Interviewer: The target is a NIPSNAP family protein from Chryseobacterium: MYEISKENKQIFLDRFRDHALRIMKKYSFTIVSIWESEFNEKTEFVYLLEWKDENVMKTAWQGFMTDKEWKDIKMQTAKQYGNFVNEIEDRILKLTDFSPEKRLLK

The starting minibinder is: QNLASMSLSGLSKAEMFALMKRIVAEVRRRRRNGESEEDREEIRRLELRGTMIFRRYFALSDNGIGDDAEEMVALLQELLQQ

Computed backbone of the complex, before any changes:
């Protein structure tokens, strides 16, 4: 979950749609769903990822965040529009065996 | 709570570095001194926590530029033994 700037919400969403998704795929990200919300005067952006295991996840985040194209895009958008992300929160979730949905990519 | 379960919410850049350095030091200590199941499990939890700090550092808008970013990358590489 990302708390993002209300003023630059659409710029953030456009960057994620046009660049982050493509580059994440390069590092074997599997994105289940992507949501936005307004909660307690905060603009939030939420996505759910699925991982085969913790090692795949650790390697993927290291690769994505150090990807040169992604770093350059973040730098350029920060230079032009300023900061978008005020806070993030993460949770590691364990799928229960009674969940209606099961992992499709195991 | 322990080092692997501390909340990351609201941490500054300096606090994230301090926490990451403590995590790396603790993992290094456990790798030297122990091969118990408890040590392996705690190392796993600390590696996950360090990955979350790394992600948080680079997700916040004004981070990821300059020498500090390279230091955070090096800390994660040591943590994951890469």
């Amino acid at each position: 979950m990302y708390e993002i700037s209300k003023e630059n919400k659409q710029i953030f969403l456009d960057r994620f749609r046009d660049h982050a998704l493509r580059i994440m795929k390069k590092y074997s990200f599997t994105i289940v769903s992507i949501w936005e919300s307004e909660f307690n005067e905060k603009t939030e952006f939420v996505y759910l990822l699925e991982w085969k295991d913790e090692n795949v996840m650790k390697t993927a985040w290291q690769g994505f965040m150090t990807d040169k194209e992604w770093k350059d895009i973040k730098m350029q958008t920060a230079k032009q529009y300023g900061n978008f992300v005020n806070e993030i929160e993460d949770r590691i979730l364990k799928l229960t065996d009674f969940s209606p949905e099961k992992r499709l990519l195991k | 709570q322990n080092l692997a379960s501390m909340s990351l919410s609201g941490l500054s850049k300096a606090e994230m570095f301090a926490l990451m350095k403590r995590i790396v030091a603790e993992v290094r200590r456990r790798r030297r001194n122990g091969e118990s199941e408890e040590d392996r499990e705690e190392i796993r939890r600390l590696e996950l926590r360090g990955t979350m700090i790394f992600r948080r550092y680079f997700a916040l808008s004004d981070n990821g530029i300059g020498d500090d970013a390279e230091e955070m990358v090096a800390l994660l590489q040591e943590l994951l033994q890469q």

Designer: All structures and outcomes here are computed predictions, untested by experiment.

Interviewer: The first step makes M52R, R56H and F58I in the binder's helix 2. Met52 touches target Asp90 and Ile92, Arg56 pairs with target Glu87, and Phe58 lies against target Met65. Is the variant predicted to hold on as well?

Designer: No, far less well, with no reliable placement. Losing nonpolar contact and a charge pair together may be responsible. The starting design remains the current lead.

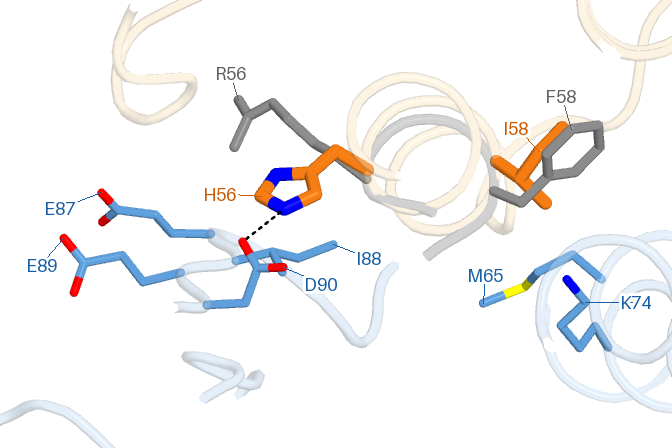
R56H and F58I near target Met65, Lys74 and Glu87, with old side chains gray, new ones orange and target residues blue. Dashes in these pictures mark polar contacts in a single prediction; the text goes by what most predictions agree on, which may be fewer bonds.

Interviewer: Next come S9Y, T51K and F58L. The binder's loop residue Ser9 grazes target Glu87, Thr51 meets target Lys58 and Trp61, and Phe58 meets target Met65. Is this a predicted gain?

Designer: No, a large loss, without a dependable pose. Lysine beside target Lys58 might be repelled.

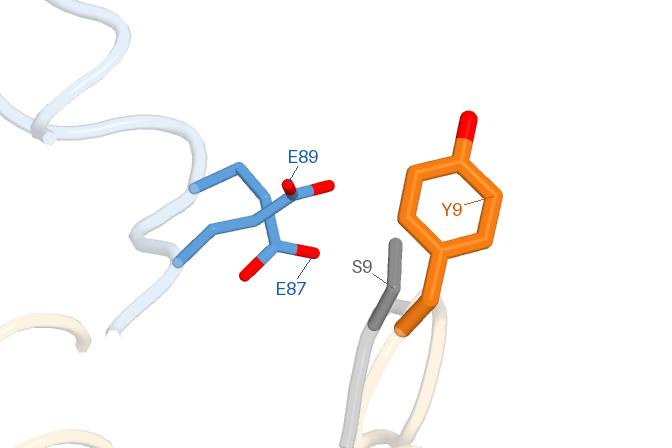
S9Y, overlaid on the earlier pose, near target Glu87 and Glu89.

Interviewer: Do E47K, Q77E and Q82N make a better predicted binder? Glu47 forms a salt bridge with target Lys58, while Gln77 in helix 3 brushes target Gln62 and terminal Gln82 hydrogen-bonds to it.

Designer: No, a far worse one, with uncertain placement. Reversing the charge at 47 plausibly turns attraction into repulsion.

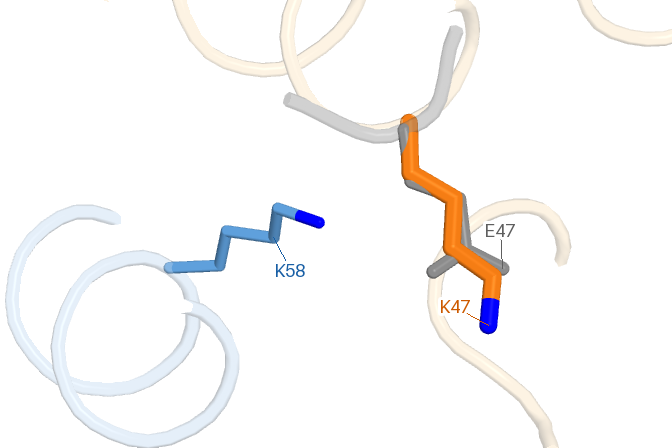
E47K beside target Lys58.

Interviewer: What about L60F, S61V and L80V? Leu60 ends helix 2 against target Val85 and Glu87, Ser61 touches target Asn83, and Leu80 touches target Lys58. Does the modelled grip survive?

Designer: No, it weakens greatly, and no clear pose emerges. The new shapes may fit poorly.

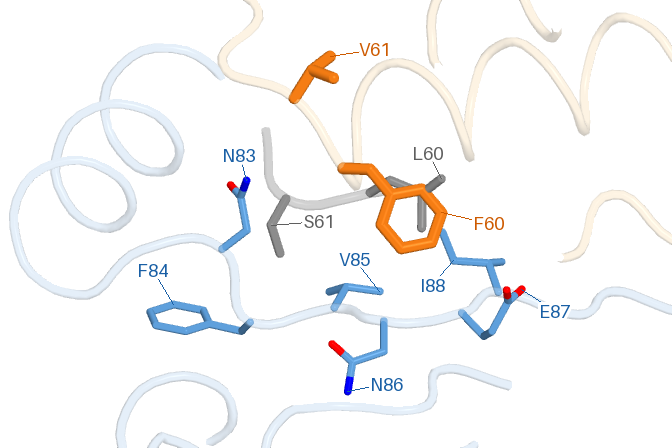
L60F and S61V near target Asn83, Val85 and Glu87.

Interviewer: Take G10K, M52H and F54L. Gly10's loop backbone hydrogen-bonds to target Glu87, Met52 contacts target Ile92, and Phe54 rests on target Gln62 and Met65. Should we expect a gain?

Designer: No, a large predicted loss. Without a trustworthy complex, I can only suspect poorer packing along helix 2.

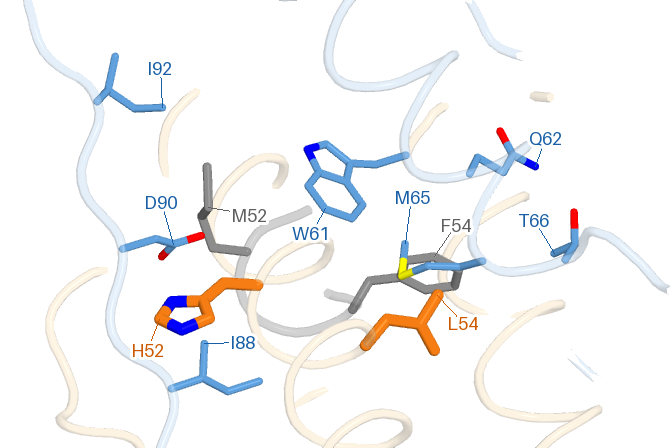
F54L and M52H near target Gln62, Met65 and Ile92.

Interviewer: F54H, R56M and L76F change that same phenylalanine, the arginine paired with target Glu87, and a helix 3 leucine touching target Gln62. A better binder?

Designer: No, it is predicted to be far worse, with no settled pose. A more polar ring and a lost charge could both contribute.

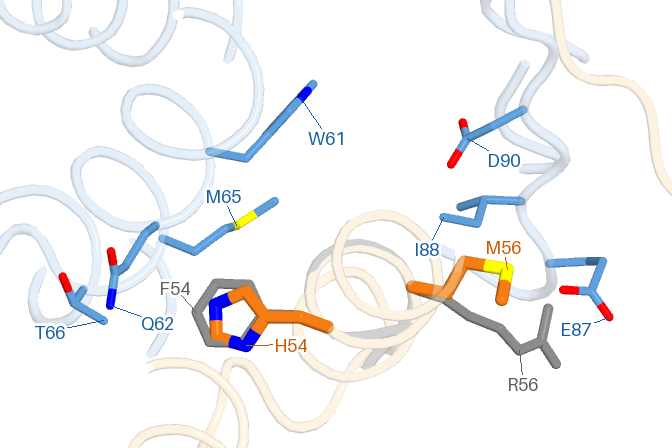
F54H and R56M, overlaid on the earlier pose, near target Met65 and Glu87.

Interviewer: With L48K, R56F and L76Y, Arg56 and Leu76 change again, alongside Leu48, which sits against target Met57 and Ile92. Does it hold as well?

Designer: No, its predicted hold is much weaker and its position unclear. Lysine probably suits that nonpolar patch badly.

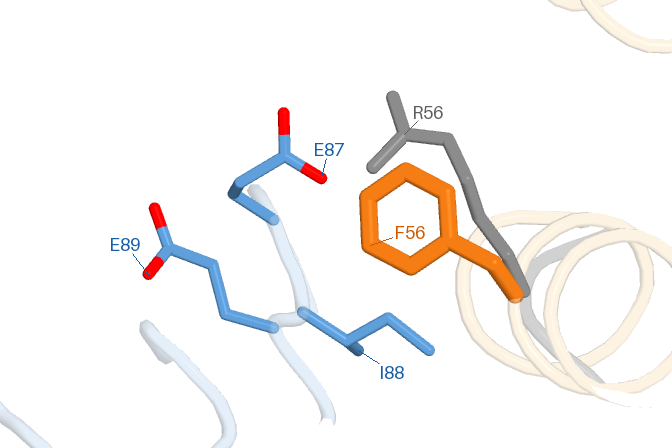
R56F, overlaid on the earlier pose, near target Glu87, Ile88 and Glu89.

Interviewer: G10N, F54I and R56M revisit the glycine and arginine bonded to target Glu87, and the ring on target Gln62 and Met65. Any predicted gain?

Designer: No, a loss. The binder shifts: Asn10 has no lasting contact, Ile54 touches only target Met65, and Met56 lies along target Val85, Asn86 and Ile88. Binder Leu8 and Ser9 now make backbone bonds to target Glu87, apparently without making up for the lost salt bridge and packing.

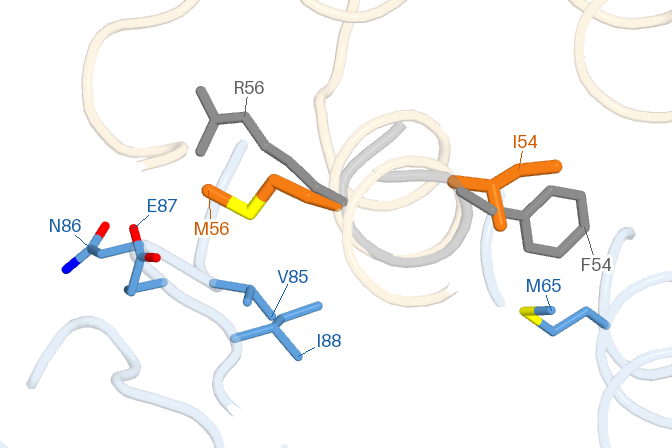
R56M and F54I near target Met65, Val85 and Ile88, with the old binder overlaid on the new pose.

Interviewer: S61A and Q82M replace loop residues touching target Asn83 and Gln62, respectively. Do they improve predicted binding?

Designer: No, it is far worse, with no reliable pose. Both remove polar groups, but the contacts don't explain so large a drop.

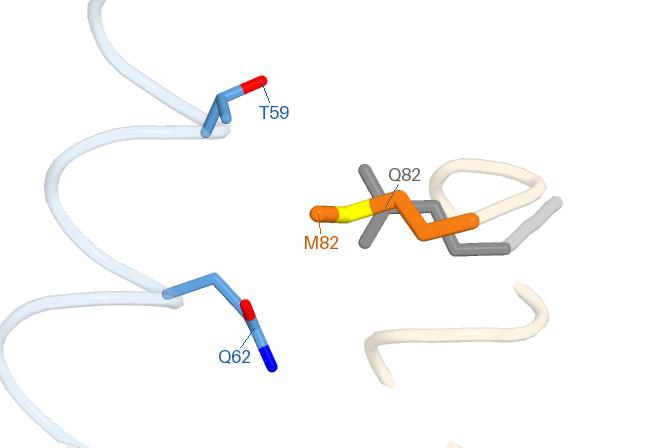
Q82M near target Thr59 and Gln62.

Interviewer: R44E, S61E and Q82Y alter those loop positions again, plus the helix 2 arginine paired with target Glu54. Is the hold preserved?

Designer: No, the modelled hold falls sharply, leaving placement uncertain. Glu44 may repel target Glu54.

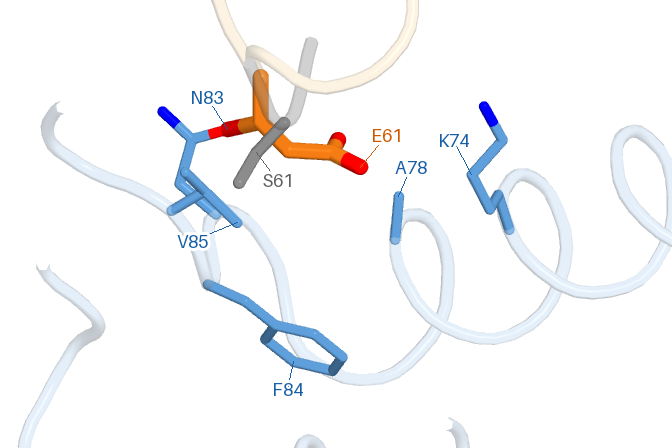
S61E near target Lys74, Asn83 and Phe84.

Interviewer: Consider G10V, M52H and A59L. Gly10 bonds to target Glu87, Met52 meets target Asp90 and Ile92, and Ala59 touches target Ile88. Is binding expected to increase?

Designer: No, to decrease greatly, with no convincing pose. Valine might strain the loop, or leucine crowd the interface.

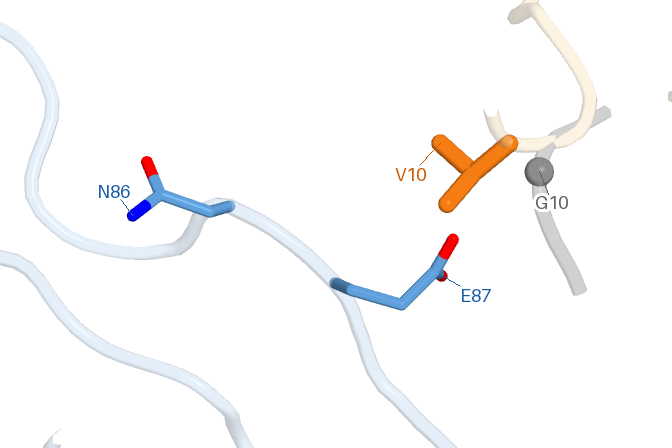
G10V, overlaid on the earlier pose, near target Asn86 and Glu87.

Interviewer: F54I and I65V trim the binder's side chains against target Met65 and Met75, respectively. Is that a better binder?

Designer: No, a far worse one in the prediction, and it cannot be placed reliably. Smaller side chains may leave gaps. The starting design is still the current lead.

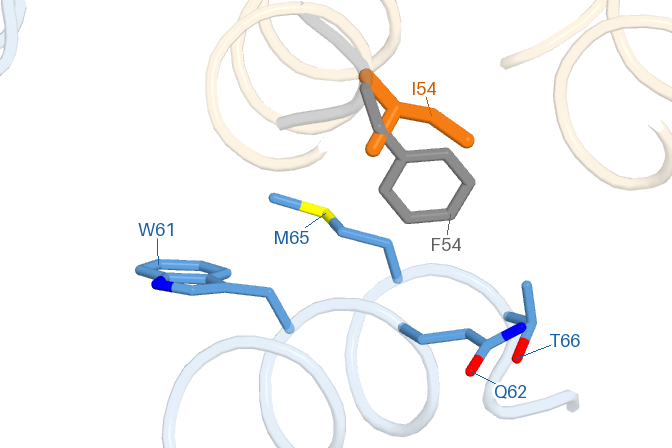
F54I, overlaid on the earlier pose, near target Trp61, Gln62 and Met65.

Interviewer: Now R55K, F58M and L76N. Arg55, in helix 2, hydrogen-bonds to target Tyr2 and Tyr47, lies on target Trp61 and pairs with target Asp90. Phe58 touches target Met65, and Leu76 target Gln62. Is it predicted to hold as well?

Designer: Yes, and even better, becoming the current lead. Lys55 keeps those partners except target Tyr47. Met58 preserves the packing and a backbone bond to target Lys74. Asn76 hydrogen-bonds to target Gln62 as Gln82 lets go, and Phe54 gains contact with target Trp61. The helix may seat better, though no single replacement can be credited.

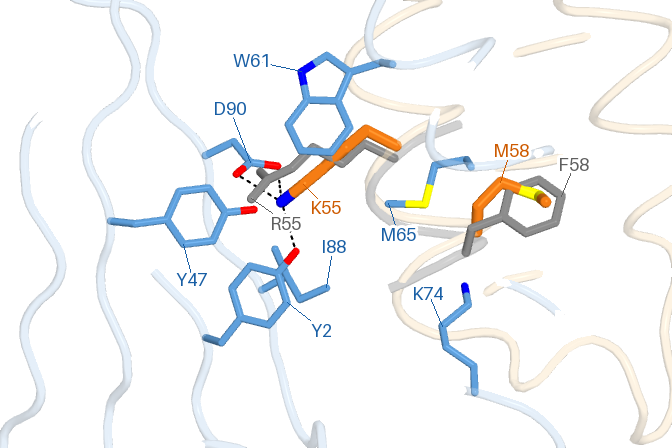
R55K and F58M near target Tyr2, Trp61, Met65 and Asp90.

Interviewer: In L11M, R45L and K55H, loop residue Leu11 and helix 2's Arg45 lack stable target contacts, while Lys55 pairs with target Asp90. Is this a gain?

Designer: Yes, a predicted gain, and all three carry forward. His55 hydrogen-bonds to target Tyr2 and Asp90 and rests against target Tyr2 and Trp61. A polar ring may suit these aromatic neighbours even without a salt bridge. Met11 and Leu45 make no lasting contact but could help indirectly.

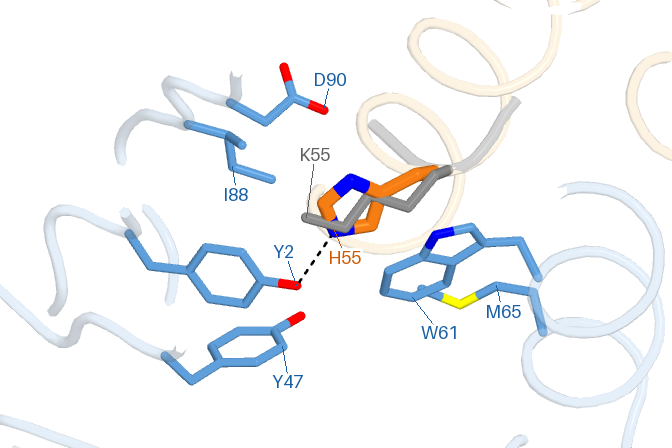
K55H near target Tyr2, Trp61 and Asp90.

Interviewer: Do V27A, H55R and V73T improve it? Val27 in helix 1 has no steady partner, His55 occupies that aromatic site, and Val73 in helix 3 touches target Thr66.

Designer: No, predicted binding is worse. Arg55 recovers its original contacts and Thr73 still meets target Thr66, but binder Asp62 loses a salt bridge to target Arg15, and Asn76 its bond to target Gln62. Those losses may outweigh the local gains.

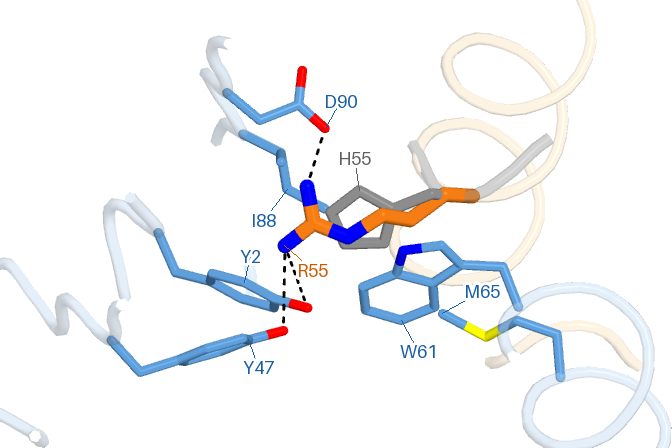
H55R near target Tyr2, Tyr47 and Asp90.

Interviewer: Back on the current lead, V73T and L80E change the helix 3 residues against target Thr66 and Lys58. Does the predicted grip last?

Designer: No, it is far weaker. Thr73 keeps its contact, but Glu80 only skims target Lys58, forming no salt bridge. Leucine's packing may matter more than an opposite charge, though V73T appears in both of these setbacks.

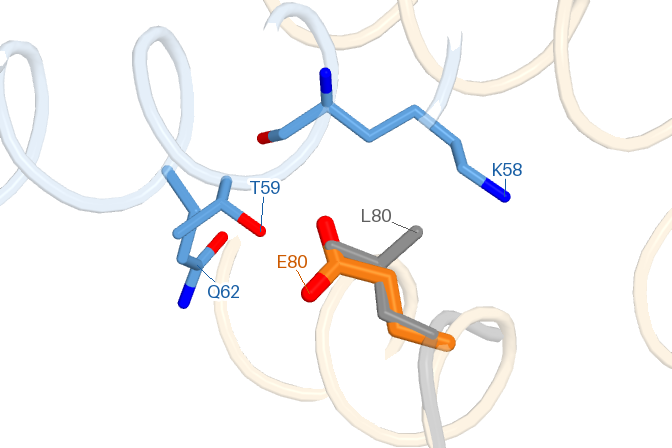
L80E near target Lys58, Thr59 and Gln62.

Interviewer: I65E and N76Y replace the loop isoleucine on target Met75 and the asparagine bonded to target Gln62. Should this count as a gain?

Designer: Yes, it gains predicted binding and becomes the current lead. Glu65 still touches target Met75, while Tyr76 lies against target Gln62 and hydrogen-bonds to the backbone of target Lys58. Arg56 adds a salt bridge to target Glu89, and Gln82 regains its bond. Tyrosine's reach may help; its earlier appearance in a losing variant came with different companions.

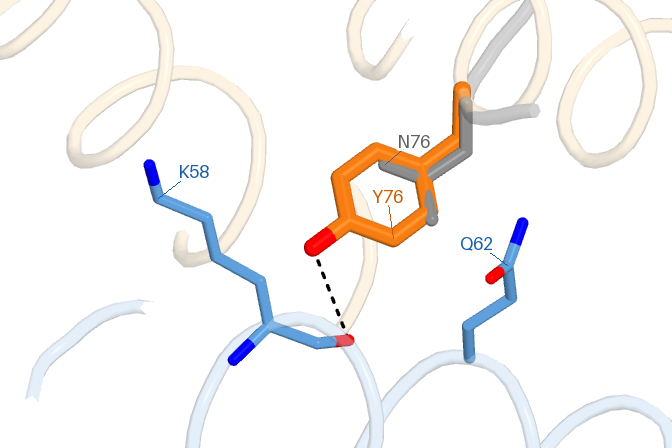
N76Y near target Lys58 and Gln62.

Interviewer: And H55L, R56D and N63M? His55 bonds to target Tyr2 and Asp90, Arg56 pairs with target Glu89 and Asp90, and loop residue Asn63 grazes target Lys74, Met75 and Ala78. A better binder?

Designer: No, it is predicted to be far worse, with no dependable pose. Leucine's side chain cannot make those hydrogen bonds, and aspartate probably repels the acidic stretch.

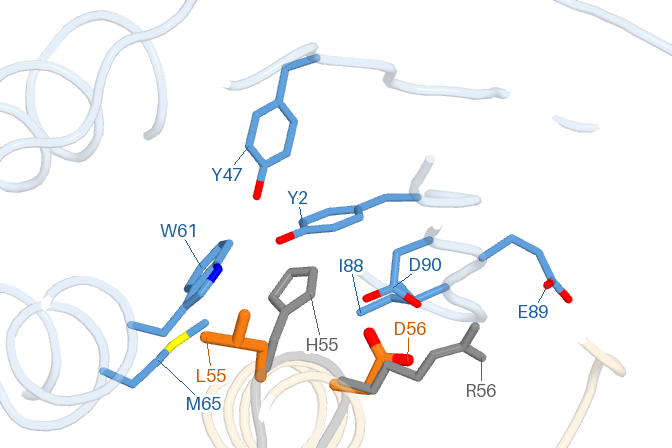
H55L and R56D, overlaid on the earlier pose, near target Tyr2, Glu89 and Asp90.

Interviewer: Which design is best overall?

Designer: The one carrying L11M, R45L, R55H, F58M, I65E and L76Y, predicted to be far better than the start: QNLASMSLSGMSKAEMFALMKRIVAEVRRRRRNGESEEDREEIRLLELRGTMIFHRYMALSDNGEGDDAEEMVALYQELLQQ

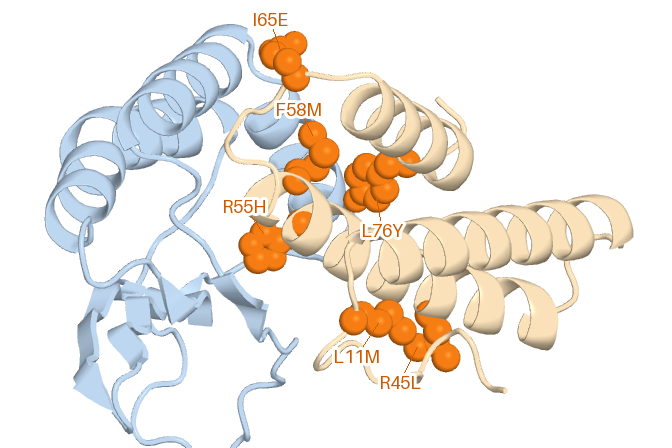
The final complex, with the target pale blue, the binder pale orange and changed side chains as orange spheres.

Interviewer: What does this target want from a binder?

Designer: The predictions favor nonpolar packing along helix 2: Leu48 and Met52 on target Ile92, Phe54 and Met58 on target Met65, and Leu60 on target Val85 and Ile88. They favor complementary charges around it, with Arg44 facing target Glu54, Glu47 facing target Lys58, Arg56 facing target Glu89 and Asp90, and Asp62 facing target Arg15.

Binder position 55 appears to need hydrogen bonds to target Tyr2 and Asp90, supplied in the best design by histidine. Helix 3 contributes Val73, Tyr76 and Leu80. The predictions argue against reversing the paired charges, giving up Phe54 or Arg56, or putting charges at 48, 51, 52 or 80. Because the replacements come in groups, each of these preferences remains an inference.